Biochemist: How does a nanobody grip a site that combines the backbone of an exposed strand, greasy side chains and scattered charges? The target is an OmpA family protein from Flavobacterium soyae.

Target sequence: MTDIIKYLKNVKNTSVLVAGHSDNVGNRDLNIALAQKRADFSKNYLIKNGIEASRIVTESKGPDEPIGDNMTSEGKASNRRTVITIK

Starting nanobody, numbered sequentially rather than by an antibody scheme: QVQLVETGGGLVQAGGSLRLSCAASGNISSIYYLGWYRQAPGKQRELVAAIIDYGPYVYADSVQGRFTISRDNAKNAVYLQMNSLTPEDTAVYFCNAVRESGRSRGGYYDYWGQGTQVTVSS

Modelled complex:
Amino acid sequence: MTDIIKYLKNVKNTSVLVAGHSDNVGNRDLNIALAQKRADFSKNYLIKNGIEASRIVTESKGPDEPIGDNMTSEGKASNRRTVITIK
Amino acid sequence: QVQLVETGGGLVQAGGSLRLSCAASGNISSIYYLGWYRQAPGKQRELVAAIIDYGPYVYADSVQGRFTISRDNAKNAVYLQMNSLTPEDTAVYFCNAVRESGRSRGGYYDYWGQGTQVTVSS
Repeated sequence: MTDIIKYLKNVKNTSVLVAGHSDNVGNRDLNIALAQKRADFSKNYLIKNGIEASRIVTESKGPDEPIGDNMTSEGKASNRRTVITIK
Repeated sequence: QVQLVETGGGLVQAGGSLRLSCAASGNISSIYYLGWYRQAPGKQRELVAAIIDYGPYVYADSVQGRFTISRDNAKNAVYLQMNSLTPEDTAVYFCNAVRESGRSRGGYYDYWGQGTQVTVSS
């Protein structure tokens, strides 16, 4: 099975890191908080689908790890993201 | 039906880079999960990277920071950019797509490519 929820249930001993990211628009402290909320949303989704909360760690990277050009609207949209790492 | 064809594999020296491509054909409108898996000889197939249509990018820890999955909707293609390759990355890489089957049951269709060999020499 290739669904990420089913994959995580099959590899039971893994930890899951959920990192939230933002663009660089506005106040930094607000962006850190928004990125944390983004990560928390994904964590809650995993829990609702049966992944144990003890396997899941969230963090906020705020605007500090851009993958797109923050000078363009397309780059900013790319930076507003969630990245899940299966340990 | 959806058909997936991987290209871009080959032999590369450690520290090098490769870009894998997965061309999708057929009716791809409702694909919500696109992923790359790999299987080395004698090992189980493992998830490498995935894009979930709802937003998350997913990576195995062993490739985080070195590999990047992306999608080009205009070309109906999925890519895996692989940088800083090591011999441990040697495997057959498979493209995977999951499509919703419809409303009434929430079923899913799984599509797999034939795989492309990546070999990283020390």

Structural biologist: All structures and binding changes here are computed, and none is confirmed by measurement. Initially, the binder's Tyr57, Tyr59 and Asp61 pair backbone to backbone with the target's Thr82, Ile84 and Ile86, while its Tyr37 and Leu47 rest against the target's helical Tyr7.

Biochemist: The first trial puts valine in place of Pro56, which touches target Ile84, and phenylalanine in place of Tyr57, both in CDR2. Does the binder stick better?

Structural biologist: Yes, predicted binding improves, and this becomes the baseline. The old contacts persist, Phe57 adds packing against target Arg81, and binder Gly55 gains a backbone hydrogen bond with target Thr82. The strand pairing seems to lengthen, though neither mutation can claim the credit alone.

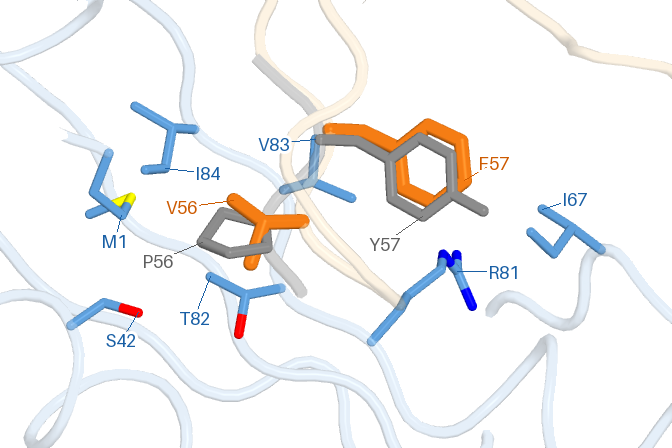
Valine in place of Pro56 and phenylalanine in place of Tyr57 near target Arg81, Thr82 and Ile84, with old side chains gray, new ones orange and target residues blue. Dashes in these pictures mark polar contacts in a single prediction; some don't hold up in repeat predictions, and the text doesn't count them.

Biochemist: In CDR1, Tyr32 now only grazes target Met1 and Asp3. Should phenylalanine in its place bind worse?

Structural biologist: Yes, far worse in the prediction, so the baseline stands. Phe32 makes no lasting contact, and binder Tyr33 picks up target Ile4. These small changes don't explain the loss.

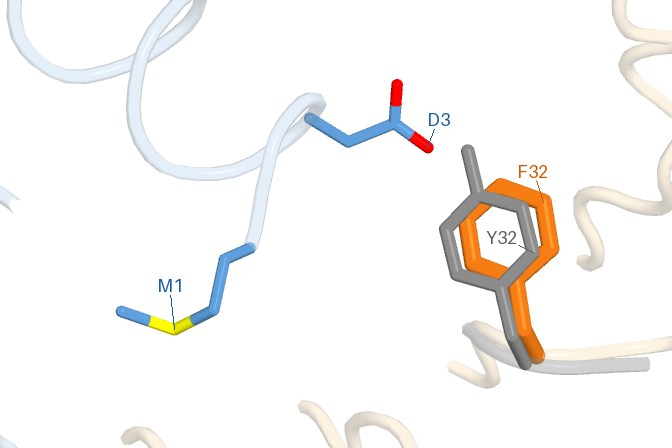
Phenylalanine in place of Tyr32, beside target Met1 and Asp3.

Biochemist: Phe57 lies against target Arg81 and pairs with the strand. How does binding shift with proline in its place?

Structural biologist: Sharply downward, by prediction, and no reliable pose emerges. Proline lacks the backbone NH that strand pairing uses, a likely cause.

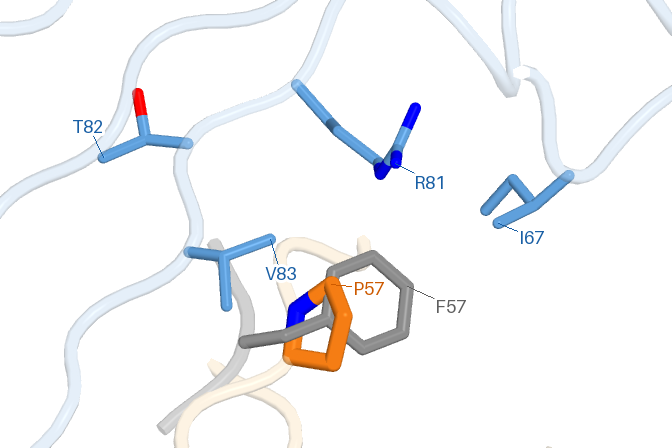
Proline in place of Phe57, overlaid on the earlier pose near target Arg81 and Thr82.

Biochemist: Gly55 bonds to target Thr82, while Tyr59 pairs with the strand and covers target Val83. Does glutamate in place of Gly55, with serine in place of Tyr59, help?

Structural biologist: No, predicted binding is much worse, and the placement becomes uncertain. Losing the ring over Val83 could matter, but the two effects can't be separated.

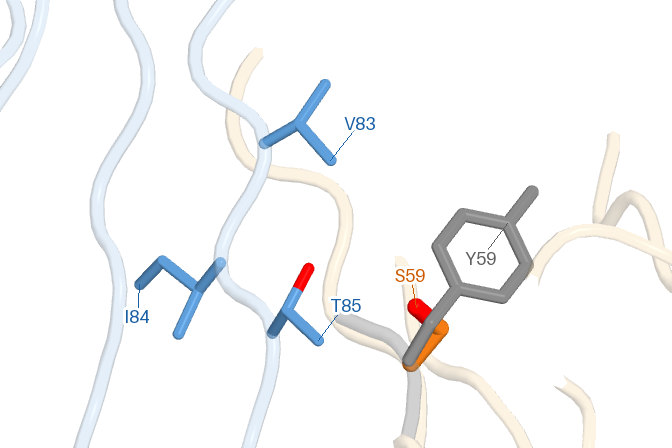
Serine in place of Tyr59, near target Val83, Ile84 and Thr85.

Biochemist: Should aspartate in place of Gly55, with glutamate in place of Val56, bind worse? That valine contacts target Ile84.

Structural biologist: Yes, it is expected to bind far worse, with no dependable pose. A carboxylate against isoleucine may be costly, although this trial alone can't assign blame.

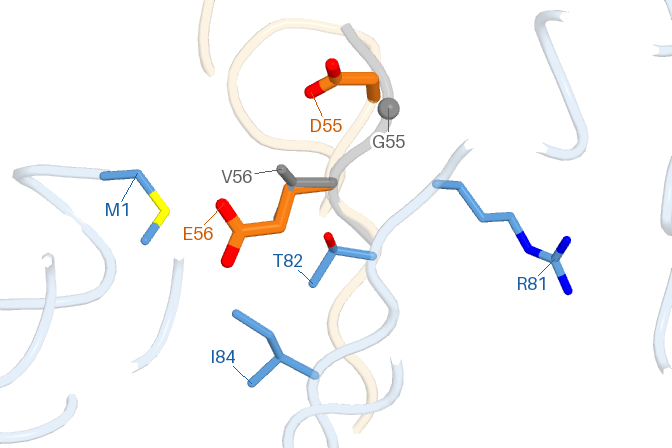
Aspartate in place of Gly55 and glutamate in place of Val56, overlaid on the earlier pose near target Thr82 and Ile84.

Biochemist: CDR2's Val58 nestles against target Ile4, Ile84 and Ile86. How does binding shift with threonine in its place?

Structural biologist: Steeply downward in the model, which finds no convincing pose. Threonine has nearly the same shape, so the trouble is probably a hydroxyl among hydrocarbon side chains.

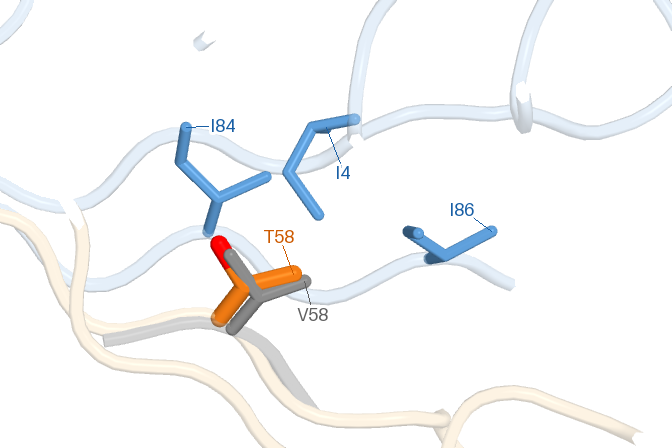
Threonine in place of Val58, among target Ile4, Ile84 and Ile86.

Biochemist: Does aspartate in place of Gly55, on its own, improve on glycine's backbone contact with target Thr82?

Structural biologist: Yes, computed binding improves, and it joins the baseline. Asp55 keeps that bond and adds a salt bridge to target Arg38, the likely source of the gain. This points to Glu56 as the problem in the earlier pair.

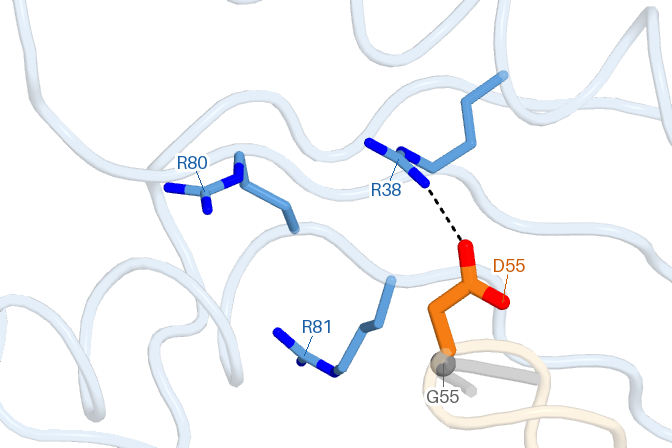
Aspartate in place of Gly55, near target Arg38, Arg80 and Arg81.

Biochemist: CDR1's Tyr33 leans on target Asp3. Should glutamate in its place bind worse?

Structural biologist: No, it should bind far better, and it is carried forward. Glu33 hydrogen-bonds to the backbone of target Asp3 and Ile4. Free NH groups at the start of a helix welcome a carboxylate, which plausibly outweighs repulsion from Asp3. Binder Asn96 also bonds to Asp3, and binder Leu47 and Ala50 take over contact with Ile4 from Val58.

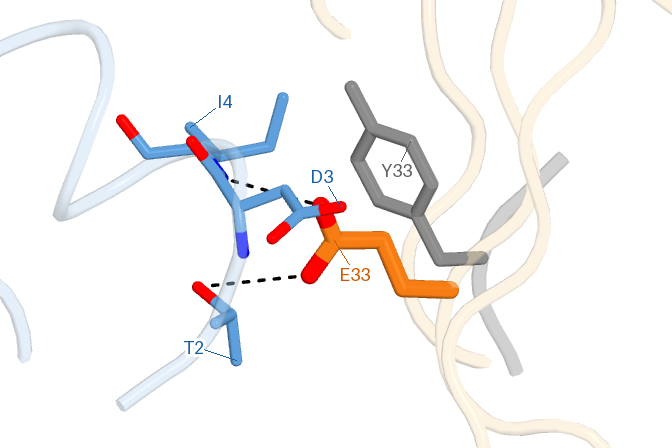
Glutamate in place of Tyr33, beside target Thr2, Asp3 and Ile4.

Biochemist: Val56 now touches target Thr82 and Ile84. How does binding shift with threonine in its place?

Structural biologist: It hardly shifts in the prediction, so valine stays. Thr56 keeps both contacts, though binder Tyr108 loses target Thr2. This position apparently tolerates a hydroxyl on a branched side chain.

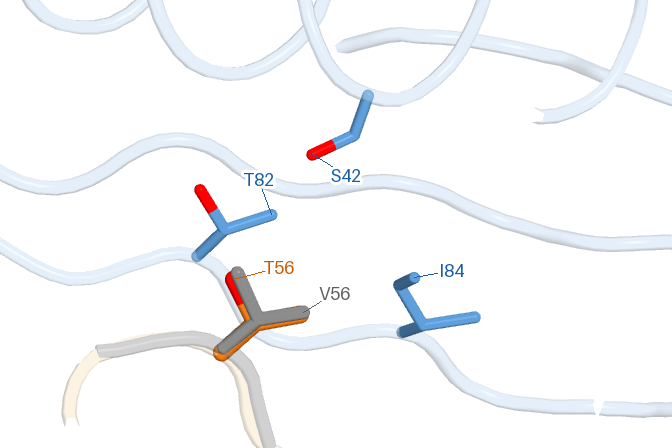
Threonine in place of Val56, near target Ser42, Thr82 and Ile84.

Biochemist: Tyr32 brushes target Thr2, and Phe57 covers target Arg81. Does the binder stick better with isoleucine in place of Tyr32 and glutamate in place of Phe57?

Structural biologist: No, predicted binding is much worse. Ile32 remains marginal, and binder Glu33 loses its packing on target Asp3. Glu57 keeps the backbone pairing but loses Arg81, forming no salt bridge. Either mutation could be responsible.

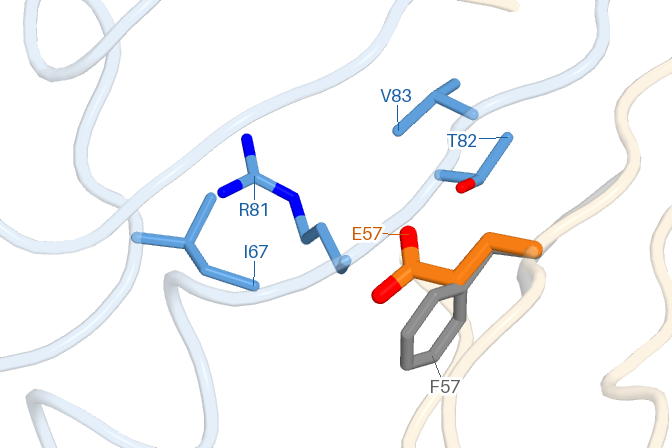
Glutamate in place of Phe57, near target Arg81, Thr82 and Val83.

Biochemist: Should asparagine in place of Tyr32, with its light touch on target Thr2, bind worse?

Structural biologist: No, it should bind about the same, and tyrosine stays. Asn32 has no persistent contact, so that touch looks dispensable, leaving the earlier phenylalanine result unexplained.

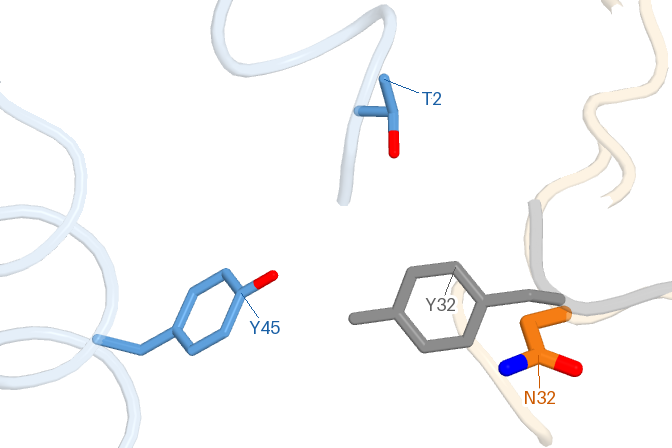
Asparagine in place of Tyr32, with target Thr2 and Tyr45.

Biochemist: How does binding shift with isoleucine in place of Phe57, the ring against target Arg81?

Structural biologist: The prediction falls a long way. Backbone pairing survives, but the Arg81 contact goes, as does binder Val56's contact with target Thr82. Greasiness alone seems insufficient; a flat ring probably lies better along arginine.

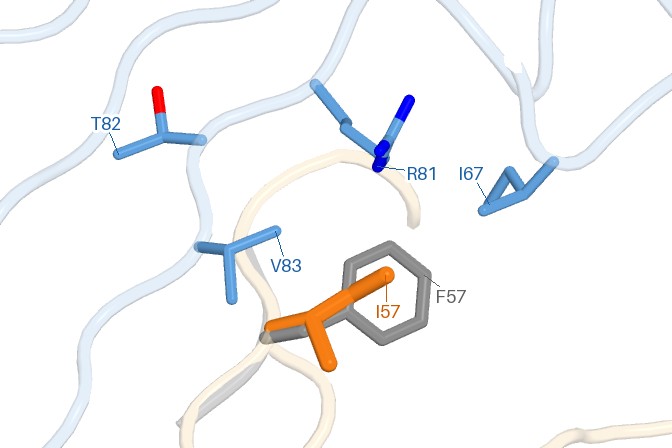
Isoleucine in place of Phe57, near target Arg81, Thr82 and Val83.

Biochemist: Glu33 bonds to the backbone of target Asp3 and Ile4. Does histidine in its place improve binding?

Structural biologist: No, modelled binding is far worse. His33 merely skims target Thr2 and Asp3. Binder Asn96 and Ala50 lose their contacts, although Val58 regains target Ile4. This supports the idea that capping the helix matters more than avoiding like charges.

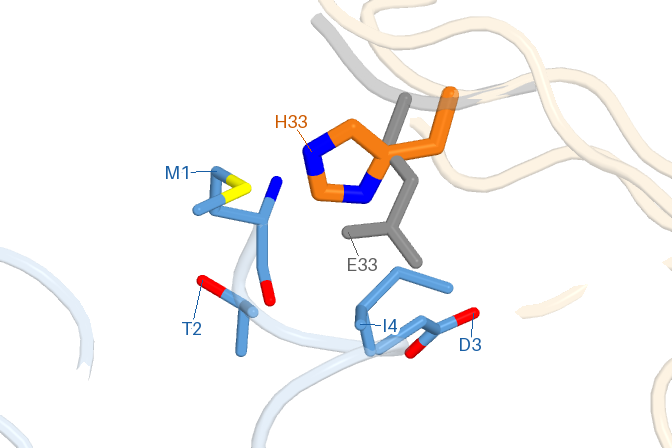
Histidine in place of Glu33, beside target Thr2, Asp3 and Ile4.

Biochemist: Should asparagine in place of Phe57, with valine in place of CDR3's Tyr108, bind worse? The rings touch target Arg81 and Thr2, respectively.

Structural biologist: Yes, much worse by prediction. Asn57 retains only backbone pairing, and Val108 scarcely reaches target Met1. Losing Arg81 fits the isoleucine result, but Val108 may contribute too.

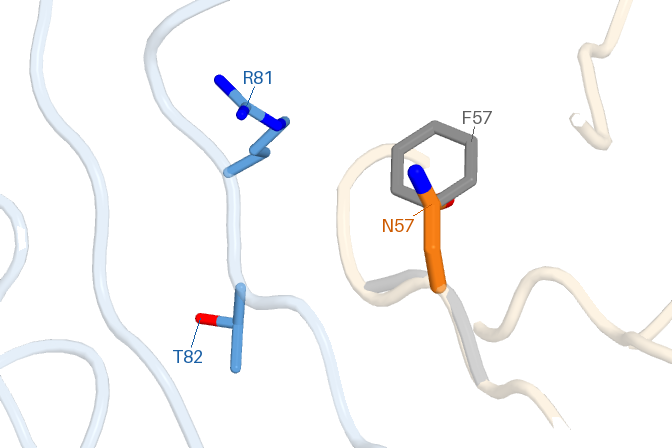
Asparagine in place of Phe57, near target Arg81 and Thr82.

Biochemist: CDR3's Gly106 has no stable target contact. How does binding shift with serine in its place?

Structural biologist: Predicted binding stays level, and glycine is retained. Serine doesn't engage the target either, presumably lying too far away.

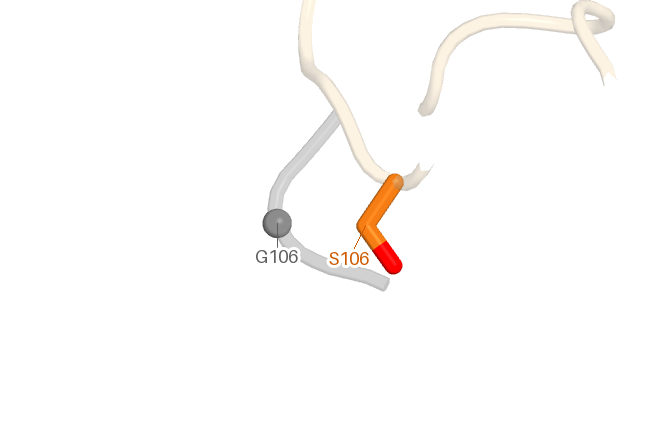
Serine in place of Gly106, with the old binder overlaid on the new pose and no target residue close enough to draw.

Biochemist: Val58 sits against target Ile84 and Ile86. Does aspartate in its place make the binder stick better?

Structural biologist: No, computed binding is far worse, without a trustworthy pose. Burying a charge against isoleucines would likely shed water without compensation.

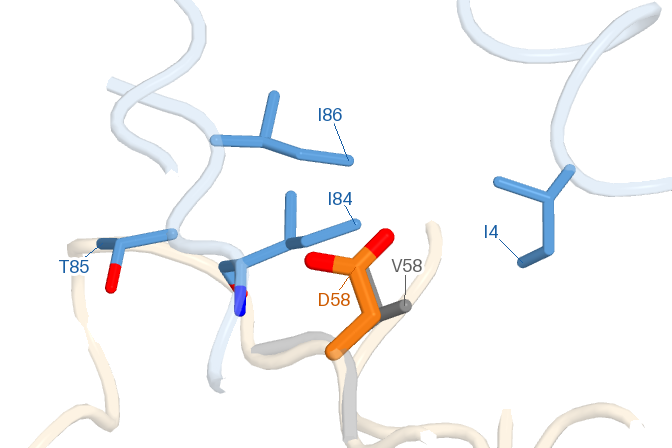
Aspartate in place of Val58, overlaid on the earlier pose near target Ile4, Ile84 and Ile86.

Biochemist: Should arginine in place of Val58, against those same isoleucines, bind worse?

Structural biologist: Yes, far worse in the prediction, again with no settled pose. A hydroxyl and both charges all fare badly here, suggesting a need for compact hydrocarbon.

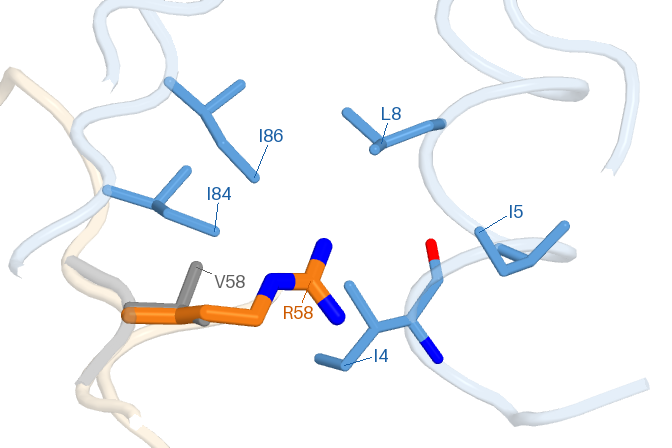
Arginine in place of Val58, overlaid on the earlier pose near target Ile4, Leu8, Ile84 and Ile86.

Biochemist: Which design comes out best overall?

Structural biologist: The one carrying Glu33, Asp55, Val56 and Phe57. It is predicted to bind far better than the start, with a confidently modelled interface.

Final sequence: QVQLVETGGGLVQAGGSLRLSCAASGNISSIYELGWYRQAPGKQRELVAAIIDYDVFVYADSVQGRFTISRDNAKNAVYLQMNSLTPEDTAVYFCNAVRESGRSRGGYYDYWGQGTQVTVSS

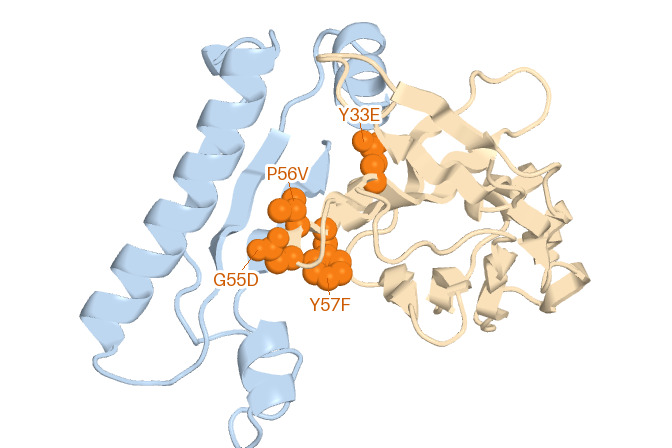
The final complex, with the target pale blue, the binder pale orange and side chains that differ from the start as orange spheres.

Biochemist: So what does this target want from a binder?

Structural biologist: The predictions favor backbone pairing from binder positions 55, 57, 59 and 61 along target Thr82 to Ile86. On the binder, they favor aspartate at 55 for target Arg38, valine or threonine at 56, an aromatic ring at 57 against target Arg81, and valine at 58 against the isoleucines. Glutamate at 33 appears to cap the target's helix, while binder Leu47 and Ala50 pack against it and Tyr59 covers target Val83. They disfavor proline or isoleucine at 57, polar or charged side chains at 58, histidine at 33, phenylalanine at 32 and probably glutamate at 56.